Fitting a minibinder to the charged and greasy surface of YhbS

This site on YhbS, a putative N-acetyltransferase from Paenibacillaceae, mixes exposed methionines and aromatics with arginines, carboxylates and open loop backbone. A binder has to cover the greasy parts without stranding the charges beside them. All the structures and binding effects here came from computation, not measurement.

Target sequence: MVQIRRLTDAEMKEAVRLSDATFRDGNQTSMGRIFPFLFSDAALHLSYGAFEEDGKLASFMGVVLWTIRIGEAALRVASLGSVCTEPSARGKGYASRLLEQVQSFTRDAGASLLLVSGDRSLYTRAGCSLFGRISKYRMNALQAESLLGNAEAIGEIREMRPEDLFGVQETAEAREVRYQLGINEFGALLKAEAIASVMRMSQRVLVQESRGKVVGFAVIGLSDTQPNGAVLEFAGDSAQVVRLFANAVDRFGLQSLEIPVPWHEKDIHARLAAIPSSEEGQPGTVSILSGEALLDQLSPWLKKQEPASGLRLERRDNGSWRMTDSAGRPSVALSDAELVQLLFDRAGTDTLHLPAEAQAYQDLFPVPVPYTSGLCFV

Starting binder, 68 residues: MDVELTYFEILAMNPGNDDAVRRLYFMIMFDQADDDDDDDRETIRRLAEQLRLRIRRNENGRLRLYRR

Computed backbone of the complex, before any changes:
């Protein structure tokens, strides 16, 4: 008699309690504060729960919807987060049943992709796969000094003030590949500090000013225990962005700053070419909720790649995918993981050998996606 | 007394294993779905051994990562 359903507003306090009891020690900021779009009284609640016969929440699966912009294309994406189950309720299949409902709901709402910050078998059985290609640079103090010494200052680099919010949000919205965020969403996410909190870091935001205007920013996580940091988000001209990274190293006395840069940020890669790096995937996994929705939502971007493209992407009865193209490419059958790798790339030791027919599609793909563990981490 | 390790401390212990560290840390620290099956338990055990880590519940009952 368990009920698998969306939470009501009245049930959100119990969801916060379960999430805190799972992830937070008593002196840590509540999950309810660091994930406002999952838990705030002001948010439209889309998350699902398993409710025992007595009405107690036994398992929770958080759901947030985003728009991701890729040039003129707008992808509708669902993110899954704060997945947790009461210890006494484990082993009853509740998370699997929740995921089925979440996939159905988000697909019906028009989302083409589901992003998950993990790769447990629960998700991979449901079609989620590792994806993406990220170069993770590690900048030290000598490299930062060299970068700052080689570039002429165009204005002050300083910590963000509240009055910078228009400039910071506008700079972020100028990115070709990004989460689409309104100004109040941006402010809420900067205040929430979700990924910094999960990683045991203190968040700082640096801005590059020029002639009274914000022209770049970087969100920096500072390790609570080591003289190390990580770049959590950035935007602006590549020259200014690299100076912000170097300034962070100097300003905060860092021994090392990790800078994850997606493959499509080519100007940043060129400017950081002398900095040691390693390759890895995006944090987490992705599944395709609807091939038709995905191609429709990508259409403005695909047409810029190839105006005559006539791609179709169909889920087959046997659980595989079939991609076809009216522009003369051969038909190709793909597993969930092979499709994800073709569409979004995949770094690491677990890359797949795609069918030979997939080679004809490699001049269209991969699709650039933003770094998924920045401000919009869930 | 064992001291809980942070993400950056685990990275420092395991140069060249960035992807494995990220994967295990997120599995333990952020994803506690119910039904750990045999594959997940084996993946977690393998990664913890590779990274020289031990997984335990702290005094508050939360899964955390420690030096083996």
């Amino acid at each position: 008699m368990v009920q698998i359903r969306r939470l009501t507003d009245a049930e959100m306090k119990e969801a916060v309690r379960l999430s805190d009891a799972t992830f937070r020690d008593g002196n840590q900021t509540s999950m309810g504060r660091i994930f406002p779009f999952l838990f705030s009284d002001a948010a439209l609640h889309l998350s699902y729960g398993a409710f025992e016969e007595d009405g107690k929440l036994a398992s929770f699966m958080g759901v947030v919807l985003w728009t991701i912009r890729i040039g003129e294309a707008a992808l509708r994406v669902a993110s899954l987060g704060s997945v947790c189950t009461e210890p006494s309720a484990r082993g009853k299949g509740y998370a699997s049943r929740l995921l089925e409902q979440v996939q159905s709901f988000t697909r019906d709402a028009g989302a083409s992709l589901l992003l998950v910050s993990g790769d447990r078998s629960l998700y991979t059985r449901a079609g989620c796969s590792l994806f993406g290609r990220i170069s993770k640079y590690r900048m030290n103090a000598l490299q930062a000094e060299s970068l700052l010494g080689n570039a002429e200052a165009i204005g002050e680099i300083r910590e963000m003030r509240p009055e910078d919010l228009f400039g910071v949000q506008e700079t972020a919205e100028a990115r070709e590949v990004r989460y689409q965020l309104g100004i109040n969403e941006f402010g809420a996410l900067l205040k929430a500090e979700a990924i910094a909190s999960v990683m045991r870091m203190s968040q700082r935001v640096l801005v590059q000013e020029s002639r009274g205007k914000v022209v770049g920013f970087a969100v920096i996580g500072l390790s609570d225990t080591q003289p190390n940091g990580a770049v959590l988000e950035f935007a602006g001209d590549s020259a200014q962005v690299v100076r912000l990274f170097a300034n962070a190293v100097d300003r905060f006395g860092l021994q090392s700053l990790e800078i994850p840069v997606p493959w499509h940020e080519k100007d940043i890669h060129a400017r950081l070419a002398a900095i040691p790096s390693s390759e890895e995937g995006q944090p987490g996994t992705v599944s395709i909720l609807s091939g038709e929705a995905l191609l429709d939502q990508l259409s403005p971007w695909l047409k810029k790649q190839e105006p005559a493209s006539g791609l179709r992407l169909e889920r087959r009865d046997n659980g595989s995918w079939r991609m076809t193209d009216s522009a003369g490419r051969p038909s190709v059958a793909l597993s969930d993981a092979e499709l994800v790798q073709l569409l979004f790339d995949r770094a690491g030791t677990d890359t797949l050998h795609l069918p030979a027919e997939a080679q004809a599609y490699q001049d269209l793909f991969p699709v650039p996606v933003p770094y998924t563990s920045g401000l919009c981490f869930v | 007394m064992d001291v809980e390790l942070t993400y950056f401390e685990i990275l420092a212990m395991n140069p060249g294993n960035d992807d494995a560290v990220r994967r295990l840390y997120f599995m333990i620290m952020f994803d506690q779905a119910d039904d750990d099956d045999d594959d997940d338990r084996e993946t977690i055990r393998r990664l913890a051994e590779q990274l020289r880590l031990r997984i335990r519940r702290n005094e508050n009952g939360r899964l955390r990562l420690y030096r083996r």

Round 1 tried Phe26Arg/Arg62Asn, which came out ahead of the start in the prediction. Phe26, in the binder's second helix, had rested against the target's Met199 and Phe377, whereas arginine formed a salt bridge with Asp119 and lay against Pro283. On the binder's second strand, Asn62 kept a hydrogen bond to the target's Ala21 backbone and added one to Arg90, a partner better suited to a neutral amide than to another arginine. Either edit could have been responsible, and both were kept.

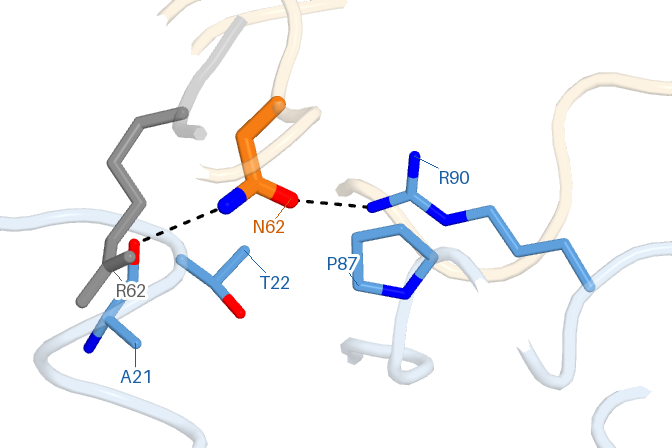
Arg62Asn near the target's Ala21, Thr22 and Arg90, with the old binder laid onto the new pose, the old side chain gray, the new one orange and target residues blue. Here and below, any dashes link polar atoms that lie close in one sampled model; the description keeps to bonds found in a majority of the models.

In round 2, Tyr25Phe/Arg64Tyr ranked lower than the best design so far and was dropped. Phenylalanine preserved the second helix's contact with the target's Met199. Tyr64, however, found no lasting partner, where arginine had reached from the second strand to the target's Asp25 and Thr22 backbone. Losing those polar links was the likelier cause.

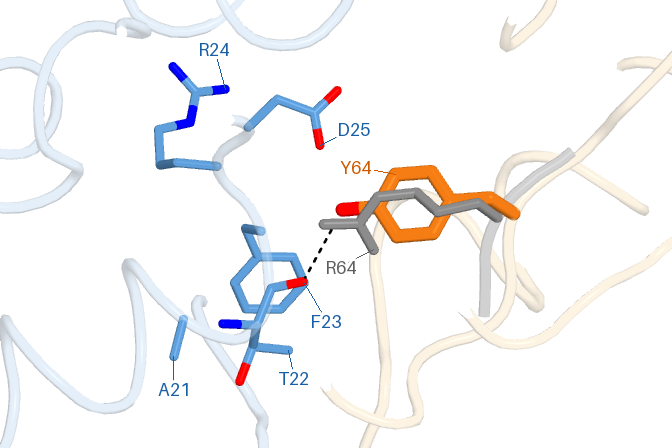
Arg64Tyr beside the target's Thr22, Phe23 and Asp25.

Tyr25Met/Phe30Ile, in round 3, came out behind and was discarded. Met25 still touched the target's Met199. At the end of the same helix, the smaller Ile30 held on to the target's Ser117 and Phe377 but lost Val198 and Met199. Thinner hydrophobic coverage may have contributed, though neither edit was tested alone.

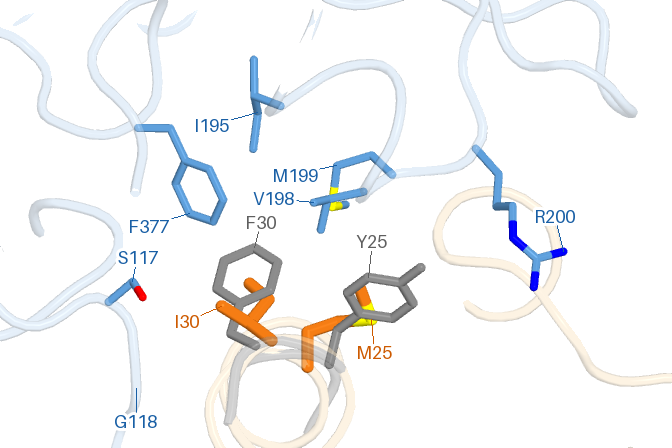
Phe30Ile and Tyr25Met with the target's Ser117, Val198, Met199 and Phe377.

Round 4 brought Glu4Tyr/Asp37Leu, which ranked about level and was not kept. Near the binder's N terminus, tyrosine removed both a salt bridge to the target's Arg200 and a likely repulsion from Asp25. In the binder's acidic loop, leucine gave up bonds to the target's Ser121 and Arg125, while Asp34 picked up Arg120. Gains and losses may have cancelled.

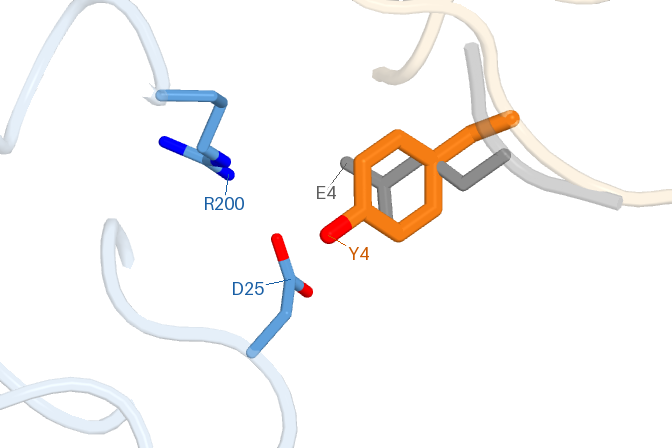
Glu4Tyr next to the target's Asp25 and Arg200.

With Phe8Met/Phe30Val in round 5, the ranking held steady and neither edit was retained. Met8, in the first helix, stayed against the target's Met201 and Ser223 but no longer reached Gln226 or Glu258. Val30 lost the same target contacts as Ile30 had, so shrinking this side chain could not by itself explain round 3.

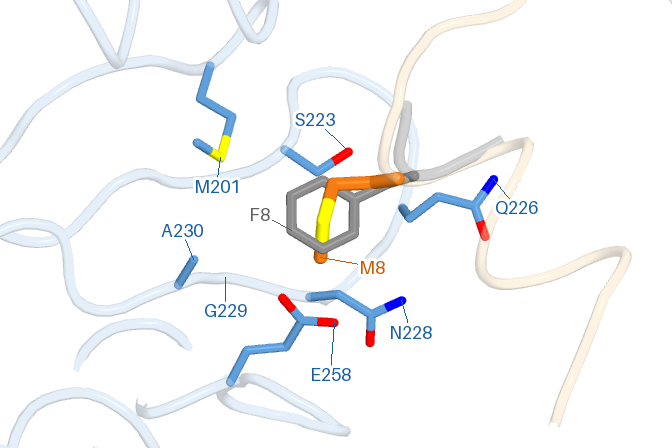
Phe8Met among the target's Met201, Ser223, Asn228 and Gly229.

Round 6 tested Arg22Ser/Gln32Gly, and the pair ranked higher. The binder's Arg22, in the second helix, had paired with the target's Glu280 but sat near the positive Lys136 and Arg138. Serine hydrogen-bonded to both Lys136 and Glu280, plausibly relieving the repulsion. Gly32, in the loop, lost contact with the target's Thr22, Phe23 and Thr85 but kept a backbone bond to Val83. The contacts pointed toward the serine without proving it, and both edits went forward.

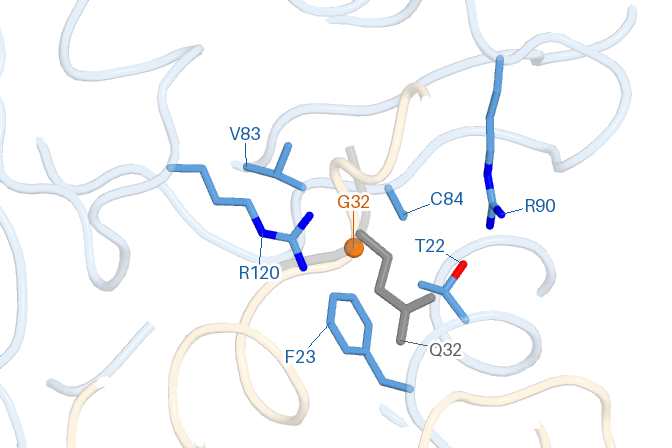
Gln32Gly near the target's Thr22, Phe23 and Val83.

The prediction put round 7's Glu9Lys/Arg64Ile behind, so it was set aside. Glu9, in the first helix, had hydrogen-bonded to the target's Gln226, which lysine only grazed. Isoleucine at 64 could not replace the salt bridge to the target's Asp25 and made no sustained contact, echoing the tyrosine of round 2.

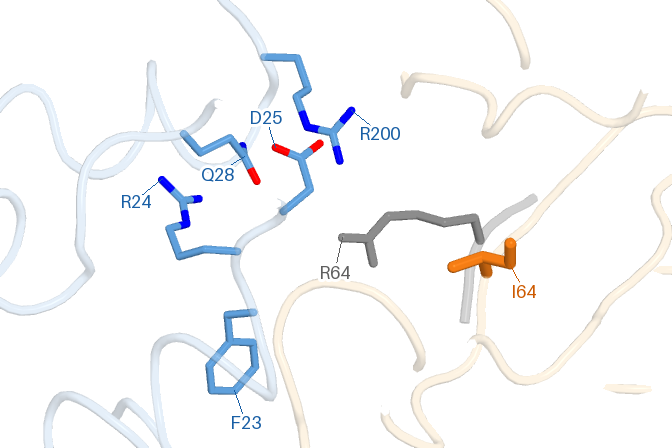
Arg64Ile beside the target's Asp25 and Arg200.

Asp31Ser/Asp34Gly made no clear difference in round 8 and was not adopted. The short Ser31 still touched the target's Arg120 but lost the hydrogen bond to Tyr123, and Gly34 all but let go of Arg90. The binder's Asp36 gained a salt bridge to the target's Arg120, perhaps making up for the lost carboxylates.

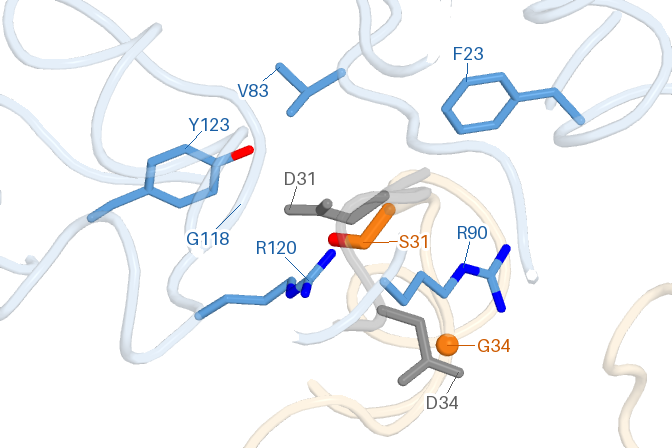
Asp31Ser and Asp34Gly with the target's Arg90, Arg120 and Tyr123.

Round 9 combined Phe8Met/Asp18Pro/Gly32Glu/Asp34Gly and came out ahead, becoming the best design so far. Met8 traded the target's Asn228 for Ala230. Pro18, at the start of the second helix, rested against the target's Arg138, giving up aspartate's bonds to Arg138 and Ser278 but also its likely repulsion from Glu280. Glu32 formed a salt bridge with the target's Arg90 and regained the Thr85 backbone bond, while Gly34 bonded to the Gly91 backbone. Met8 and Gly34 had each appeared in level rounds, which hinted at the other edits or the combination.

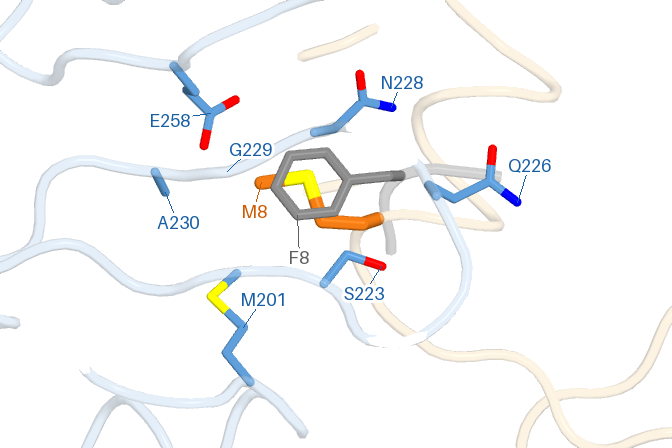
Phe8Met with the target's Met201, Ser223, Gly229 and Ala230.

In round 10, Thr6Val/Arg26His ranked lower and was rejected. Val6 touched the target's Arg200 just as threonine had. Histidine, shorter than arginine and mostly neutral, stayed against the target's Pro283 but lost the salt bridge to Asp119. Removing a positive charge near that carboxylate was a plausible cause.

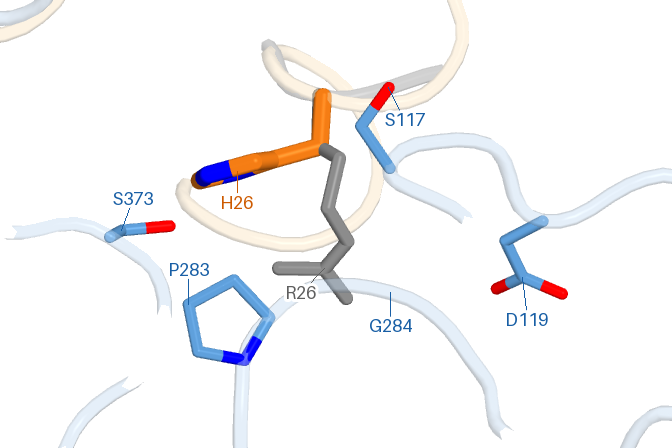
Arg26His near the target's Asp119 and Pro283.

Glu4Tyr/Arg64Lys left the ranking about unchanged in round 11 and was not carried on. Lys64 lost the salt bridge to the target's Asp25 and only brushed Thr22, but Tyr4 hydrogen-bonded to Asp25 and Arg200. That bridge was therefore dispensable here, perhaps because the positive charge remained or because tyrosine took over at Asp25.

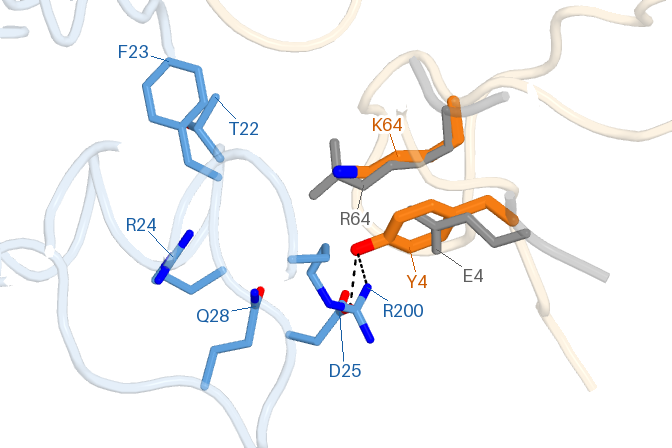
Glu4Tyr and Arg64Lys around the target's Thr22, Asp25 and Arg200.

Round 12 tried Asp31Glu/Asp37Glu, which finished level, so the aspartates stayed. Glu31 kept the hydrogen bond to the target's Tyr123 and formed a salt bridge with Arg120, but lost Val83 and Gly118. Glu37 kept its bridge to the target's Arg125. Either length of acid seemed to suit this basic patch.

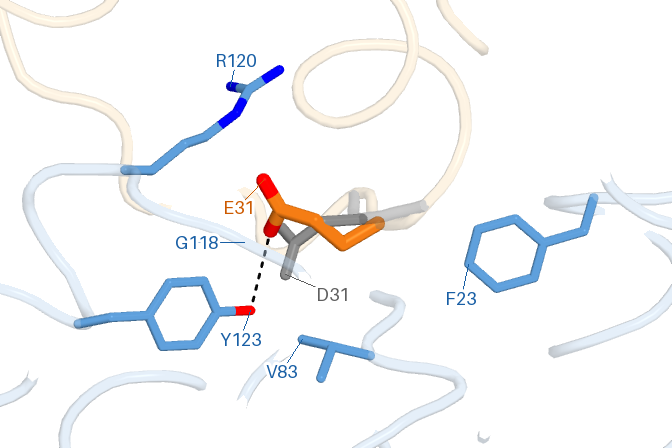
Asp31Glu next to the target's Arg120 and Tyr123.

Glu32Tyr/Ala33Lys, in round 13, ranked neither higher nor lower and was left out. Tyr32 abandoned the target's Arg90 for a more hydrophobic spot among Val83, Ala95, Leu122 and Tyr123. Lys33 took over the backbone bonds to the target's Val83 and Thr85, despite lying near the positive Arg120. The loop apparently shifted while keeping its backbone pairing.

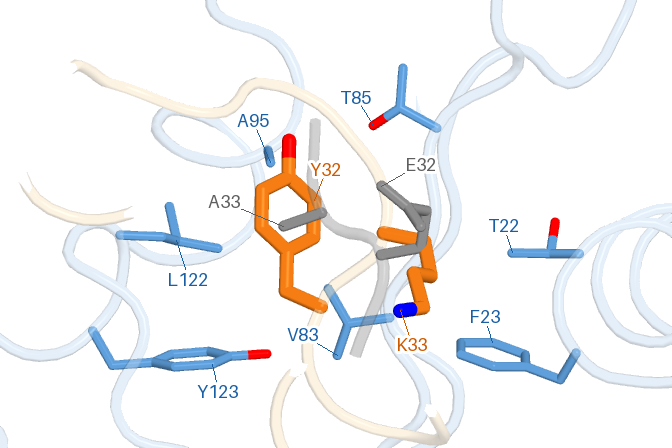
Glu32Tyr and Ala33Lys with the target's Val83, Thr85, Leu122 and Tyr123.

Round 14's Arg26Lys/Glu32Gln came out about even and was not kept. Lys26 lost the salt bridge to the target's Asp119, and Gln32 lost the one to Arg90 while retaining its backbone bonds. Neither bridge looked essential. If position 26 had caused the drop in round 10, net charge probably mattered more than the direct pairing.

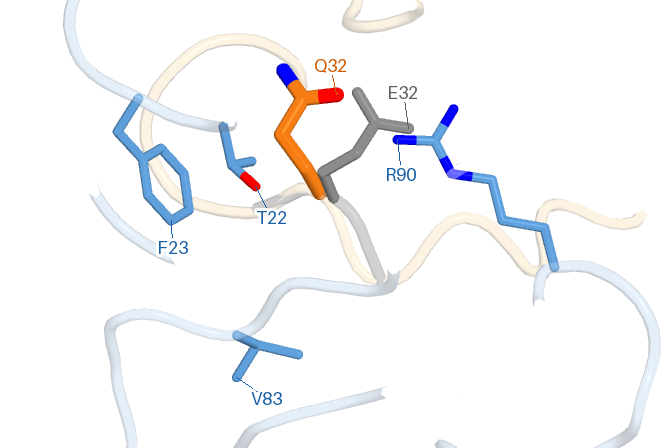
Glu32Gln near the target's Thr22, Phe23, Val83 and Arg90.

The best design overall came from round 9 and carried Phe8Met/Asp18Pro/Arg22Ser/Phe26Arg/Gln32Glu/Asp34Gly/Arg62Asn. It ranked far higher than the start, and its interface was predicted with confidence.

Final binder: MDVELTYMEILAMNPGNPDAVSRLYRMIMFDEAGDDDDDDRETIRRLAEQLRLRIRRNENGNLRLYRR

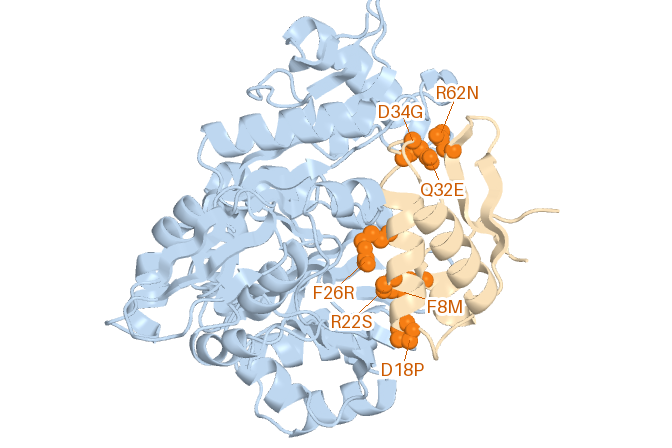
The whole final complex, with the target pale blue, the binder pale orange and side chains that differ from the start as orange spheres.

The predictions favored hydrophobic cover for the target's Val198, Met199, Met201 and Phe377, supplied by binder Tyr7, Met8, Tyr25 and Phe30, with some latitude at 8 and 30. Around it they favored a small polar residue at binder position 22 between the target's Lys136 and Glu280, a positive residue at 26 near Asp119, and asparagine at 62 by Arg90. The binder's loop from 31 to 37 paired with the target's Val83 and Thr85 backbone and offered acids to Arg120 and Arg125, yet tolerated varied side chains.

Designs fared worse in the prediction with tyrosine or isoleucine at binder position 64, histidine at 26, lysine at 9, or Met25 together with Ile30, and arginine at 22 also looked best avoided. Because edits always came in groups, these preferences remained inferences about predicted binding.